The target is a DinB family protein from Deinococcus. The site considered here combines several helices with neighbouring loops that carry aromatic and acidic side chains.

Target sequence: MYSVTMTSTERPAEDPSRPYRIEPDTRHSPQIGALLEMLAYARLTTLQAVQGLSVEQLDATPPGFRNSIGMLLAHIAAVDRVYHWLSFGGRDPFTESIPEFDPYRSGLTMGAEGEPVRGRPLAWYLDELETSRGHTLATLAQRDDAWLASRLSVPGFDFPNHHWAWFHVMEDEVSHRGQIRLLRNIVAPKPAATAE

The starting binder is a nanobody of 119 residues: QVQLVESGGGVVQPGRSLRLSCAASGFIEDVDIIGWYRQAPGKQRELVAYINLLGDSTRYADSVKGRFTISRDNSKNTMYLQMNSLKPEDTAVYYCARRNIGDIFAIYWGQGTQVTVSS

Folding the sequences together gives this model.
């Protein structure tokens, strides 16, 4: 079983029931803390859905699918990063050239911009997810519920509030994890029941 | 599949006006934000104006406030930018854009229309 490598302050690895409780500690405002726990749970389910996949399985695009599991993982990391820029960087990667964001453009656009993501081992995707989430944990966890209720300040994208934005990051990951589970059934099917 | 087509660009003298149009094809659903961006040579693309679906909330870049007016006609699936008192600094390629806030991957750009303000 692949363990989640979240910060040491969120969940002990030894209690298998802990992920089923949203219990923010007192270091965070209540809604920030709940949101962080929900983000961590969604991430746990993503990591479980991709355990043990090979490069070939991560790259496969079966009939009826436009995106591989690998591309969906890169996308999840990119969505985390784009909302970090929109929330904390004061810039919009969709309309601005931001060299630090360029490595995420292919994942964000699912290959419409930049080179398609392929040929990478699972560990590469897990590192991308951890790196992008690391930026988020360094900043989002330091904010409070008043900030969460406030609107983004980026020109052209100031109509949502931060609460919606970070809920959407979680929502997007859960949706794509559903797609990943469907793809996994195709690219890594369980062996047929046979004499053994 | 959404397609945006800009028109109304051209070369004009300072102080004159132009009206840009952006016709959209395809289905518009949910709360879309549509607007105009521009990009001058060597500069980043910047917001000019945007308008919500109902037409009751607008936003303008400081550099164009009081001179430009965004509007939309939902019966024609068309958005407009009325540009008055044009200045040389307004010279740029103008892009119509539509962003579906429920799907951040769905920012749709037109091909752009050139506006040149010169004597």
């Amino acid at each position: 079983m692949y363990s989640v490598t979240m910060t040491s302050t969120e969940r002990p690895a030894e209690d298998p029931s802990r992920p089923y409780r949203i219990e923010p500690d007192t270091r965070h405002s209540p809604q920030i803390g709940a949101l962080l726990e929900m983000l961590a749970y969604a991430r746990l389910t993503t990591l479980q859905a991709v355990q043990g996949l090979s490069v070939e399985q991560l790259d496969a695009t079966p009939p009826g699918f436009r995106n591989s599991i690998g591309m969906l993982l890169a996308h999840i990391a990119a969505v985390d990063r784009v909302y970090h820029w929109l929330s904390f960087g004061g810039r919009d990667p969709f309309t601005e050239s931001i060299p630090e964001f360029d490595p995420y453009r292919s994942g964000l656009t699912m290959g419409a911009e930049g080179e398609p993501v392929r040929g990478r081992p699972l560990a590469w995707y897990l590192d991308e997810l951890e790196t992008s989430r690391g930026h988020t944990l360094a900043t989002l966890a330091q904010r409070d519920d008043a900030w969460l209720a406030s609107r983004l300040s980026v020109p052209g994208f100031d109509f949502p509030n931060h609460h919606w934005a970070w809920f959407h990051v979680m929502e997007d990951e859960v949706s794509h994890r559903g797609q990943i589970r469907l793809l996994r059934n195709i690219v890594a099917p369980k062996p047929a029941a046979t004499a053994e | 599949q959404v397609q945006l087509v800009e028109s109304g660009g051209g070369v004009v003298q300072p102080g004159r006006s132009l009206r840009l149009s952006c016709a959209a094809s395809g289905f518009i659903e949910d709360v879309d934000i549509i607007g105009w961006y521009r990009q001058a040579p060597g500069k980043q693309r910047e917001l000019v104006a945007y308008i919500n679906l109902l037409g009751d909330s607008t936003r303008y870049a400081d550099s164009v406030k009081g001179r430009f007016t965004i509007s939309r006609d939902n019966s024609k699936n068309t958005m407009y930018l009325q540009m008055n008192s044009l200045k040389p600094e307004d010279t740029a390629v103008y892009y119509c854009a539509r962003r579906n806030i429920g799907d951040i991957f769905a920012i749709y750009w037109g091909q752009g229309t050139q506006v040149t303000v010169s004597s």

Residues are numbered sequentially along each chain, without an antibody numbering scheme. All structures and outcomes are computed, and none has been confirmed by experiment. Each variant is made from the incumbent, the best design so far.

## Variant 1

Consider R59T+I104R+F105L+I107L, which is predicted to hurt binding. In the incumbent, binder Arg59 forms a salt bridge with target Asp158, while Ile104, Phe105 and Ile107 of the binder's CDR3 loop cover a largely hydrophobic surface including target Val79, Tyr83 and Phe94. The variant cannot be placed reliably, and no single substitution can be blamed.

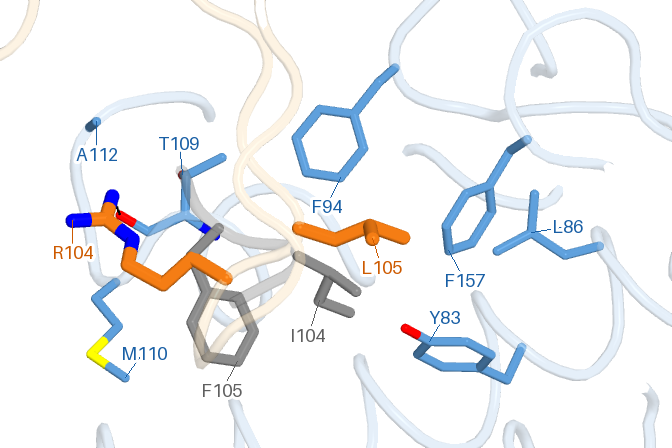
F105L and I104R, with old side chains in gray, new ones in orange, and target residues including Tyr83, Phe94 and Phe157 in blue. In every panel, a dashed line is a polar contact in that particular model; the description keeps to bonds found in a majority of the models.

## Variant 2

With R99D included, the binder is expected to underperform the incumbent. Binder Arg99 pairs with target Asp92 and lies against Phe94 and Phe157. Aspartate is shorter and opposite in charge, so it plausibly turns attraction into repulsion, although no dependable pose shows this.

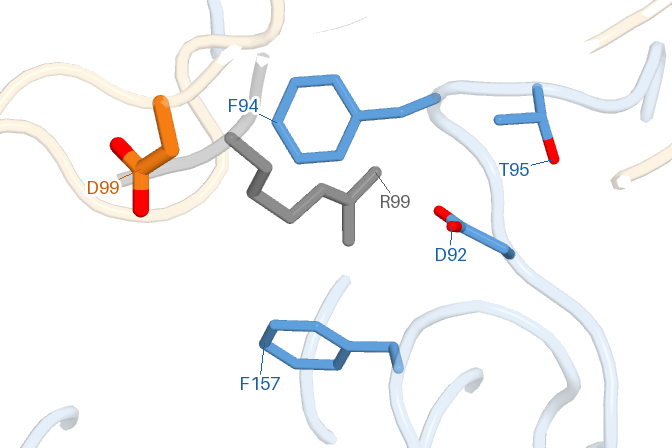
R99D laid onto the incumbent's pose, beside target Asp92, Phe94, Thr95 and Phe157.

## Variant 3

Carrying R59L+I107L, the binder is predicted to engage the target less readily. Leucine cannot replace binder Arg59's salt bridge to target Asp158, and at position 107 it changes the shape offered to target Phe94. Either could matter, as the variant's placement is uncertain.

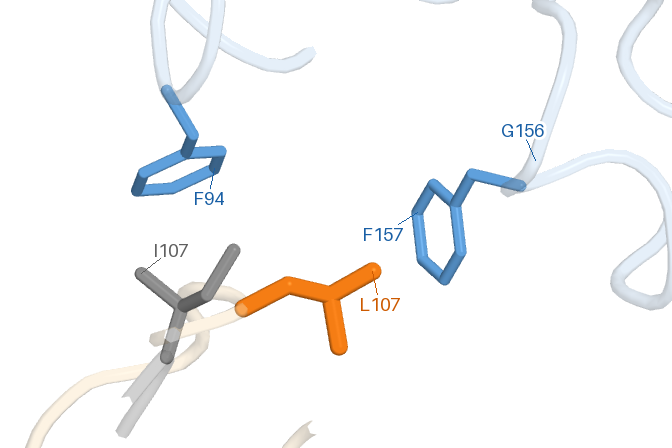
I107L with target Phe94, Gly156 and Phe157.

## Variant 4

Under I101V, modelled binding is impaired. Binder Ile101 rests against target Phe159, and valine is one carbon smaller. In this background the shorter reach may loosen the contact, but no trustworthy pose emerges. The starting design remains the incumbent.

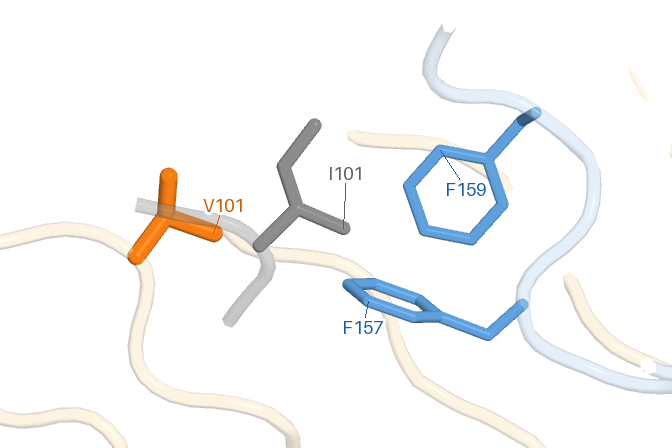
I101V with target Phe157 and Phe159.

## Variant 5

When N52L+G102L is introduced, predicted binding improves greatly, and both substitutions are carried forward. In the binder's CDR2, Asn52 has no steady contact, whereas Leu52 packs against target Phe159. Binder Leu102, like the glycine before it, only grazes target His168, and binder Arg99 loses its contact with target Phe157. Better burial of Phe159 is an attractive explanation, but neither leucine is tested alone.

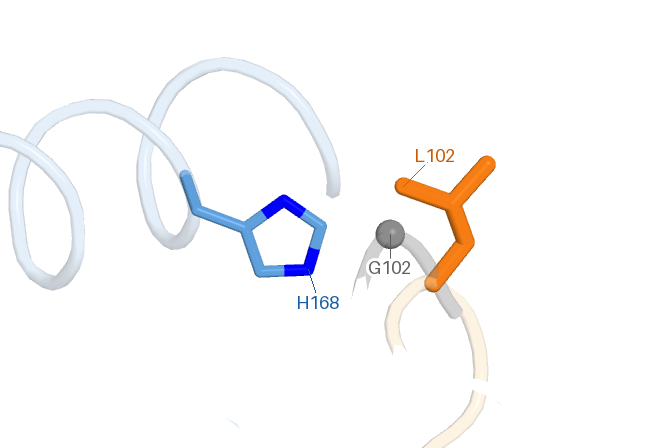
G102L beside target His168.

## Variant 6

In predicted binding, the R59T+I104V+F105L+I107L variant is severely impaired. It removes the charge that pairs with target Asp158 and trims or reshapes CDR3 side chains that meet target His75, Phe94, Leu108 and Phe157. Without a reliable pose, lost electrostatics and poorer packing both remain possible causes.

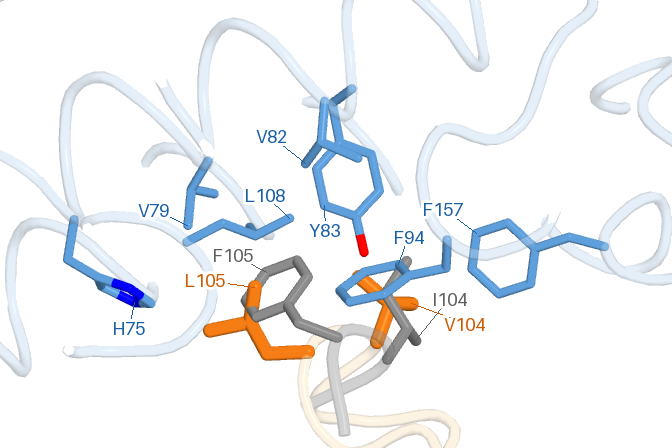
F105L and I104V among target residues including His75, Tyr83, Phe94, Leu108 and Phe157.

## Variant 7

Now take L52N+I107V, which is predicted to hurt binding badly and leaves the binder's position unsettled. It removes the leucine that covers target Phe159 and shortens the side chain on target Phe94. The result fits a useful role for binder Leu52, although Val107 may share responsibility.

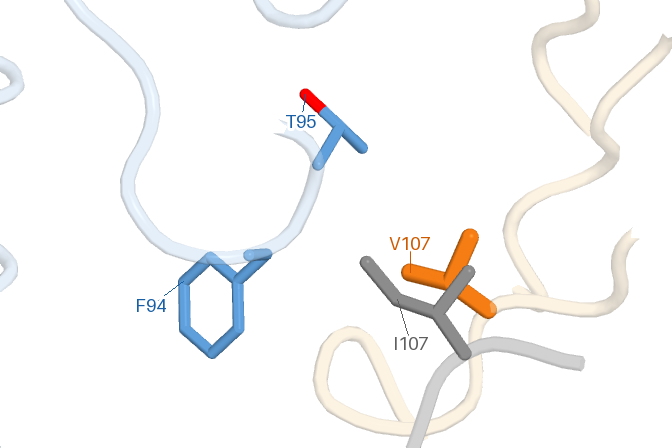
I107V with target Phe94 and Thr95.

## Variant 8

With I107F in place, the binder is expected to outbind the incumbent, which it replaces. Binder Phe107 lies against target Phe94 as isoleucine does, and its broader, aromatic surface may suit that ring better. Elsewhere, binder Leu102 gains a backbone hydrogen bond to target His168, while binder Phe105 leaves target Phe94. One substitution can thus rearrange the contacts of a loop.

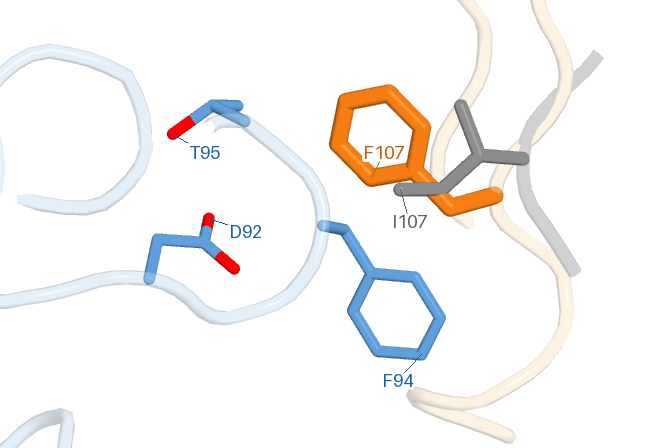
I107F with target Asp92, Phe94 and Thr95.

## Variant 9

Given Y50S+L52F, the binder is modelled as binding less readily. Binder Tyr50 contacts target Gly156 and Phe159 and hydrogen bonds to Asp158; serine merely brushes Phe159. Binder Phe52 keeps leucine's contact with that ring, but binder Ile101 loses its own, and the hydrogen bond to target His168 disappears. An aromatic residue at 52 apparently cannot make up for the missing tyrosine.

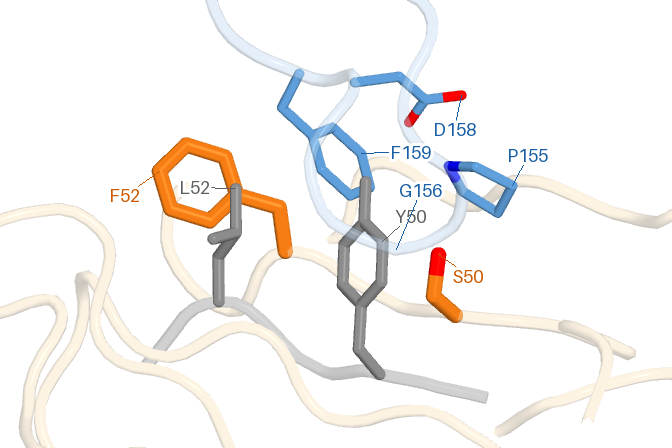
Y50S and L52F with target Pro155, Gly156, Asp158 and Phe159.

## Variant 10

Under R99F+F105T, computed binding is greatly impaired, and the binder adopts a different pose. Binder Phe99 forfeits the salt bridge to target Asp92 and scarcely reaches Phe94. Binder Thr105 meets target His176, whereas Phe105 sits among target His75, Leu108, Thr109 and Met110. Altering both sets of contacts probably frees CDR3 to settle elsewhere.

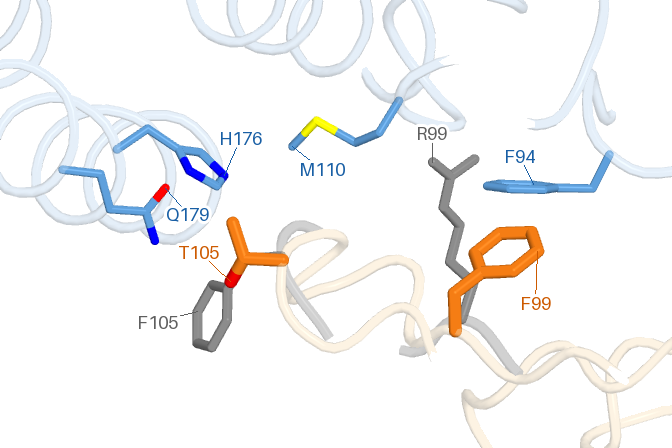
F105T and R99F, with the old binder laid onto the new pose, near target Phe94, Met110, His176 and Gln179.

## Variant 11

When I101E+I104M enters the incumbent, predicted binding declines sharply, with no convincing pose. Binder Ile101 touches target Phe159 and Trp164, and binder Ile104 touches target Tyr83 and Phe157. Burying a carboxylate among aromatic rings is likely to be costly, since it sheds water without gaining a countercharge. The flexible methionine may also contribute.

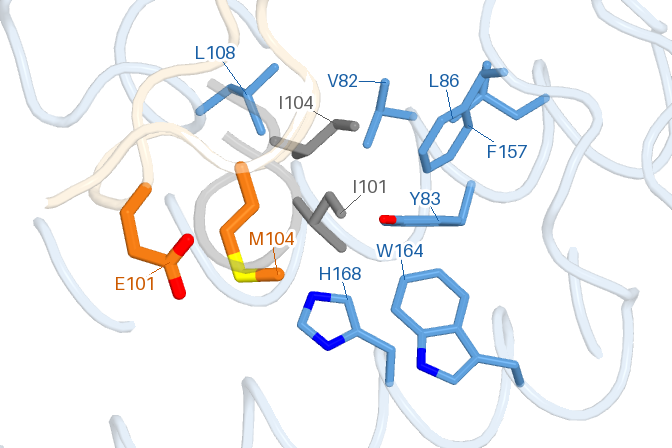
I104M and I101E laid onto the incumbent's pose, near target residues including Tyr83, Phe157 and Trp164.

## Variant 12

As for binding, the Y50R+L52I+L102I+I104L variant is predicted to be much weaker. Binder Arg50 gains a salt bridge to target Asp158 but gives up tyrosine's packing, while binder Ile52 stays on target Phe159. In CDR3, Ile102 loses the hydrogen bond to target His168, Leu104 trades target Phe157 for Val79, and Phe105 leaves target His75. The new ion pair seems insufficient to offset the altered fit.

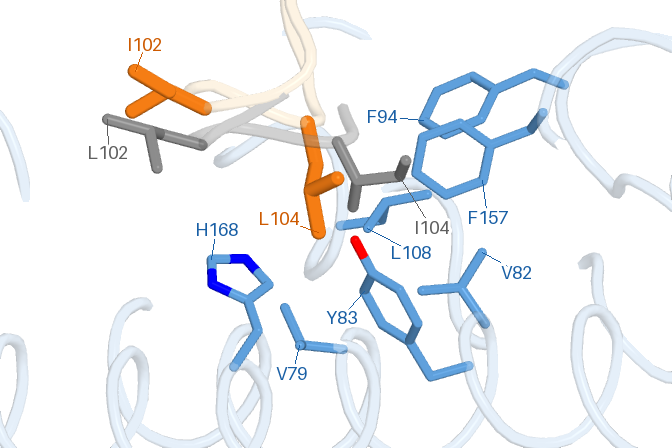
I104L and L102I with target residues including Val79, Tyr83, Phe157 and His168.

## Variant 13

Turn to I33V+F105E, which is predicted to help binding and becomes the incumbent. In the binder's CDR1, Val33 keeps target Phe159 but loses Phe157. Binder Glu105 retains target Leu108 while giving up phenylalanine's contacts with His75, Thr109 and Met110. These contacts do not explain the gain, though the outcome suggests that position 105 need not be aromatic.

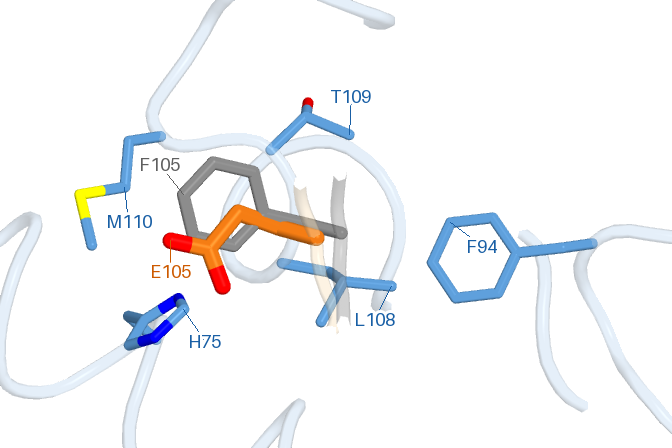
F105E with target His75, Phe94, Leu108, Thr109 and Met110.

## Variant 14

With I101M+F107I present, the binder is expected to fall short of the incumbent. Binder Met101 keeps target Phe159 but loses Phe157 and Trp164, and binder Ile107 keeps target Phe94 but loses Thr95. The hydrogen bond to target His168, which arrives with Phe107, also vanishes. New contacts from binder Gln44 to target Ser97, and from binder Arg99 to target Phe94, apparently do not compensate.

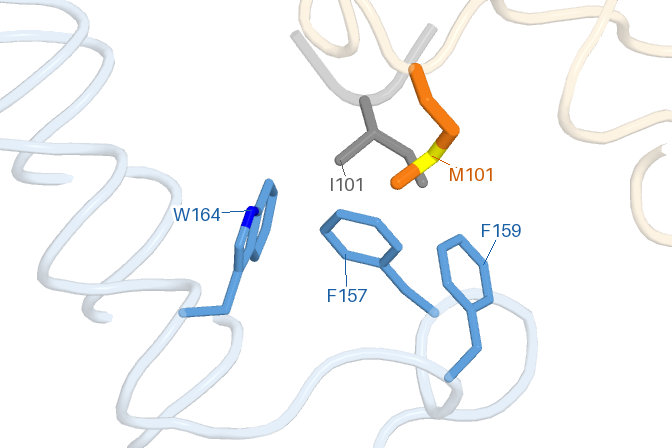
I101M with target Phe157, Phe159 and Trp164.

## Variant 15

Bearing V33L+R59Y, the binder is predicted to bind far less readily and has no well-defined pose. Replacing binder Arg59 removes a like charge near target Arg151, but also the salt bridge to Asp158. That bridge may be worth more than the repulsion costs, or the larger binder Leu33 may crowd target Phe159.

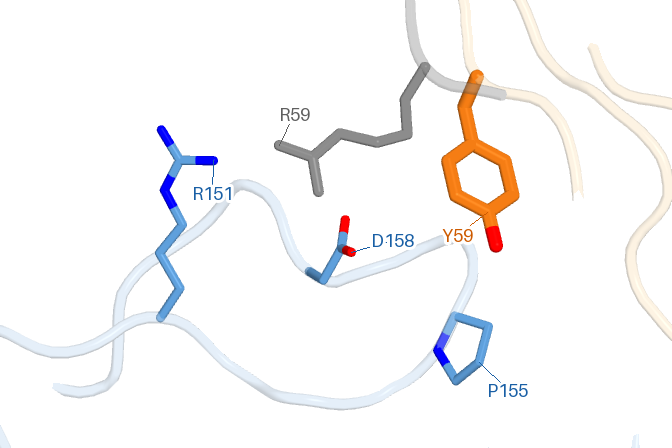
R59Y with target Arg151, Pro155 and Asp158.

## Variant 16

Under V31D+L53V+G55N+I101V, modelled binding is improved, and all four substitutions are kept. Binder positions 31, 53 and 55 make no lasting target contact before or after, and Val101 meets target Phe157, Phe159 and Trp164 just as isoleucine does. The contacts leave the gain unexplained. Because I101V alone is unfavourable in the starting design, either its effect depends on background or its companions outweigh it.

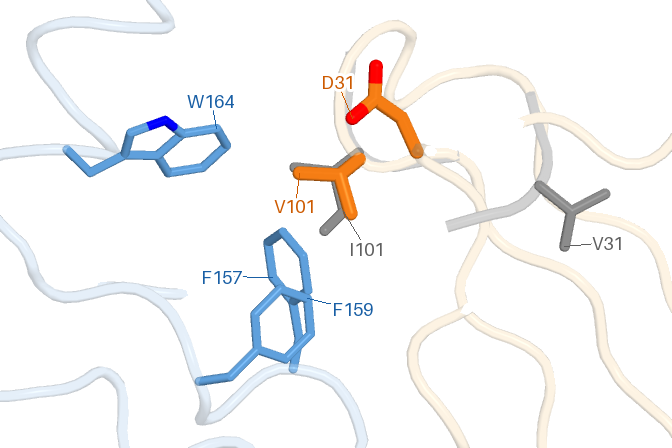
I101V and V31D, with target Phe157, Phe159 and Trp164.

## The resulting design

Variant 16 is the best design overall, with predicted binding far better than at the start. It carries V31D+I33V+N52L+L53V+G55N+I101V+G102L+F105E+I107F.

Final sequence: QVQLVESGGGVVQPGRSLRLSCAASGFIEDDDVIGWYRQAPGKQRELVAYILVLNDSTRYADSVKGRFTISRDNSKNTMYLQMNSLKPEDTAVYYCARRNVLDIEAFYWGQGTQVTVSS

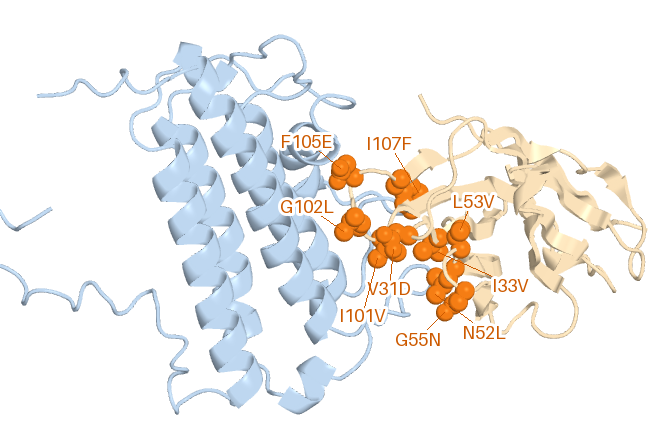
The final complex, with the target pale blue, the binder pale orange, and side chains that differ from the start as orange spheres.

## What the target wants

The predictions favour close hydrophobic cover of the target's aromatic residues. Binder Val33, Tyr50, Leu52 and Val101 surround target Phe159, with a beta-branched side chain at 101 also reaching Phe157 and Trp164. Binder Ile104 spans target Val79, Tyr83 and Phe157. Phenylalanine at binder position 107, against target Phe94 and Thr95, is the only gain traced to a single substitution. The binder's framework adds Tyr37 and Trp109 on target Thr95, and Leu47 on target Pro155 and Gly156, though none is varied.

The favoured designs also keep salt bridges from binder Arg59 to target Asp158 and from binder Arg99 to target Asp92. Hydrogen bonds join binder Tyr50 to target Asp158 and the backbone of binder Leu102 to target His168. Binder position 105 accepts glutamate, at least alongside Val33.

The predictions argue against reversing the charge at binder position 99. Less conclusively, because the substitutions come in groups, they disfavour replacing binder Tyr50, Arg59 or Ile104, and placing glutamate or methionine at 101.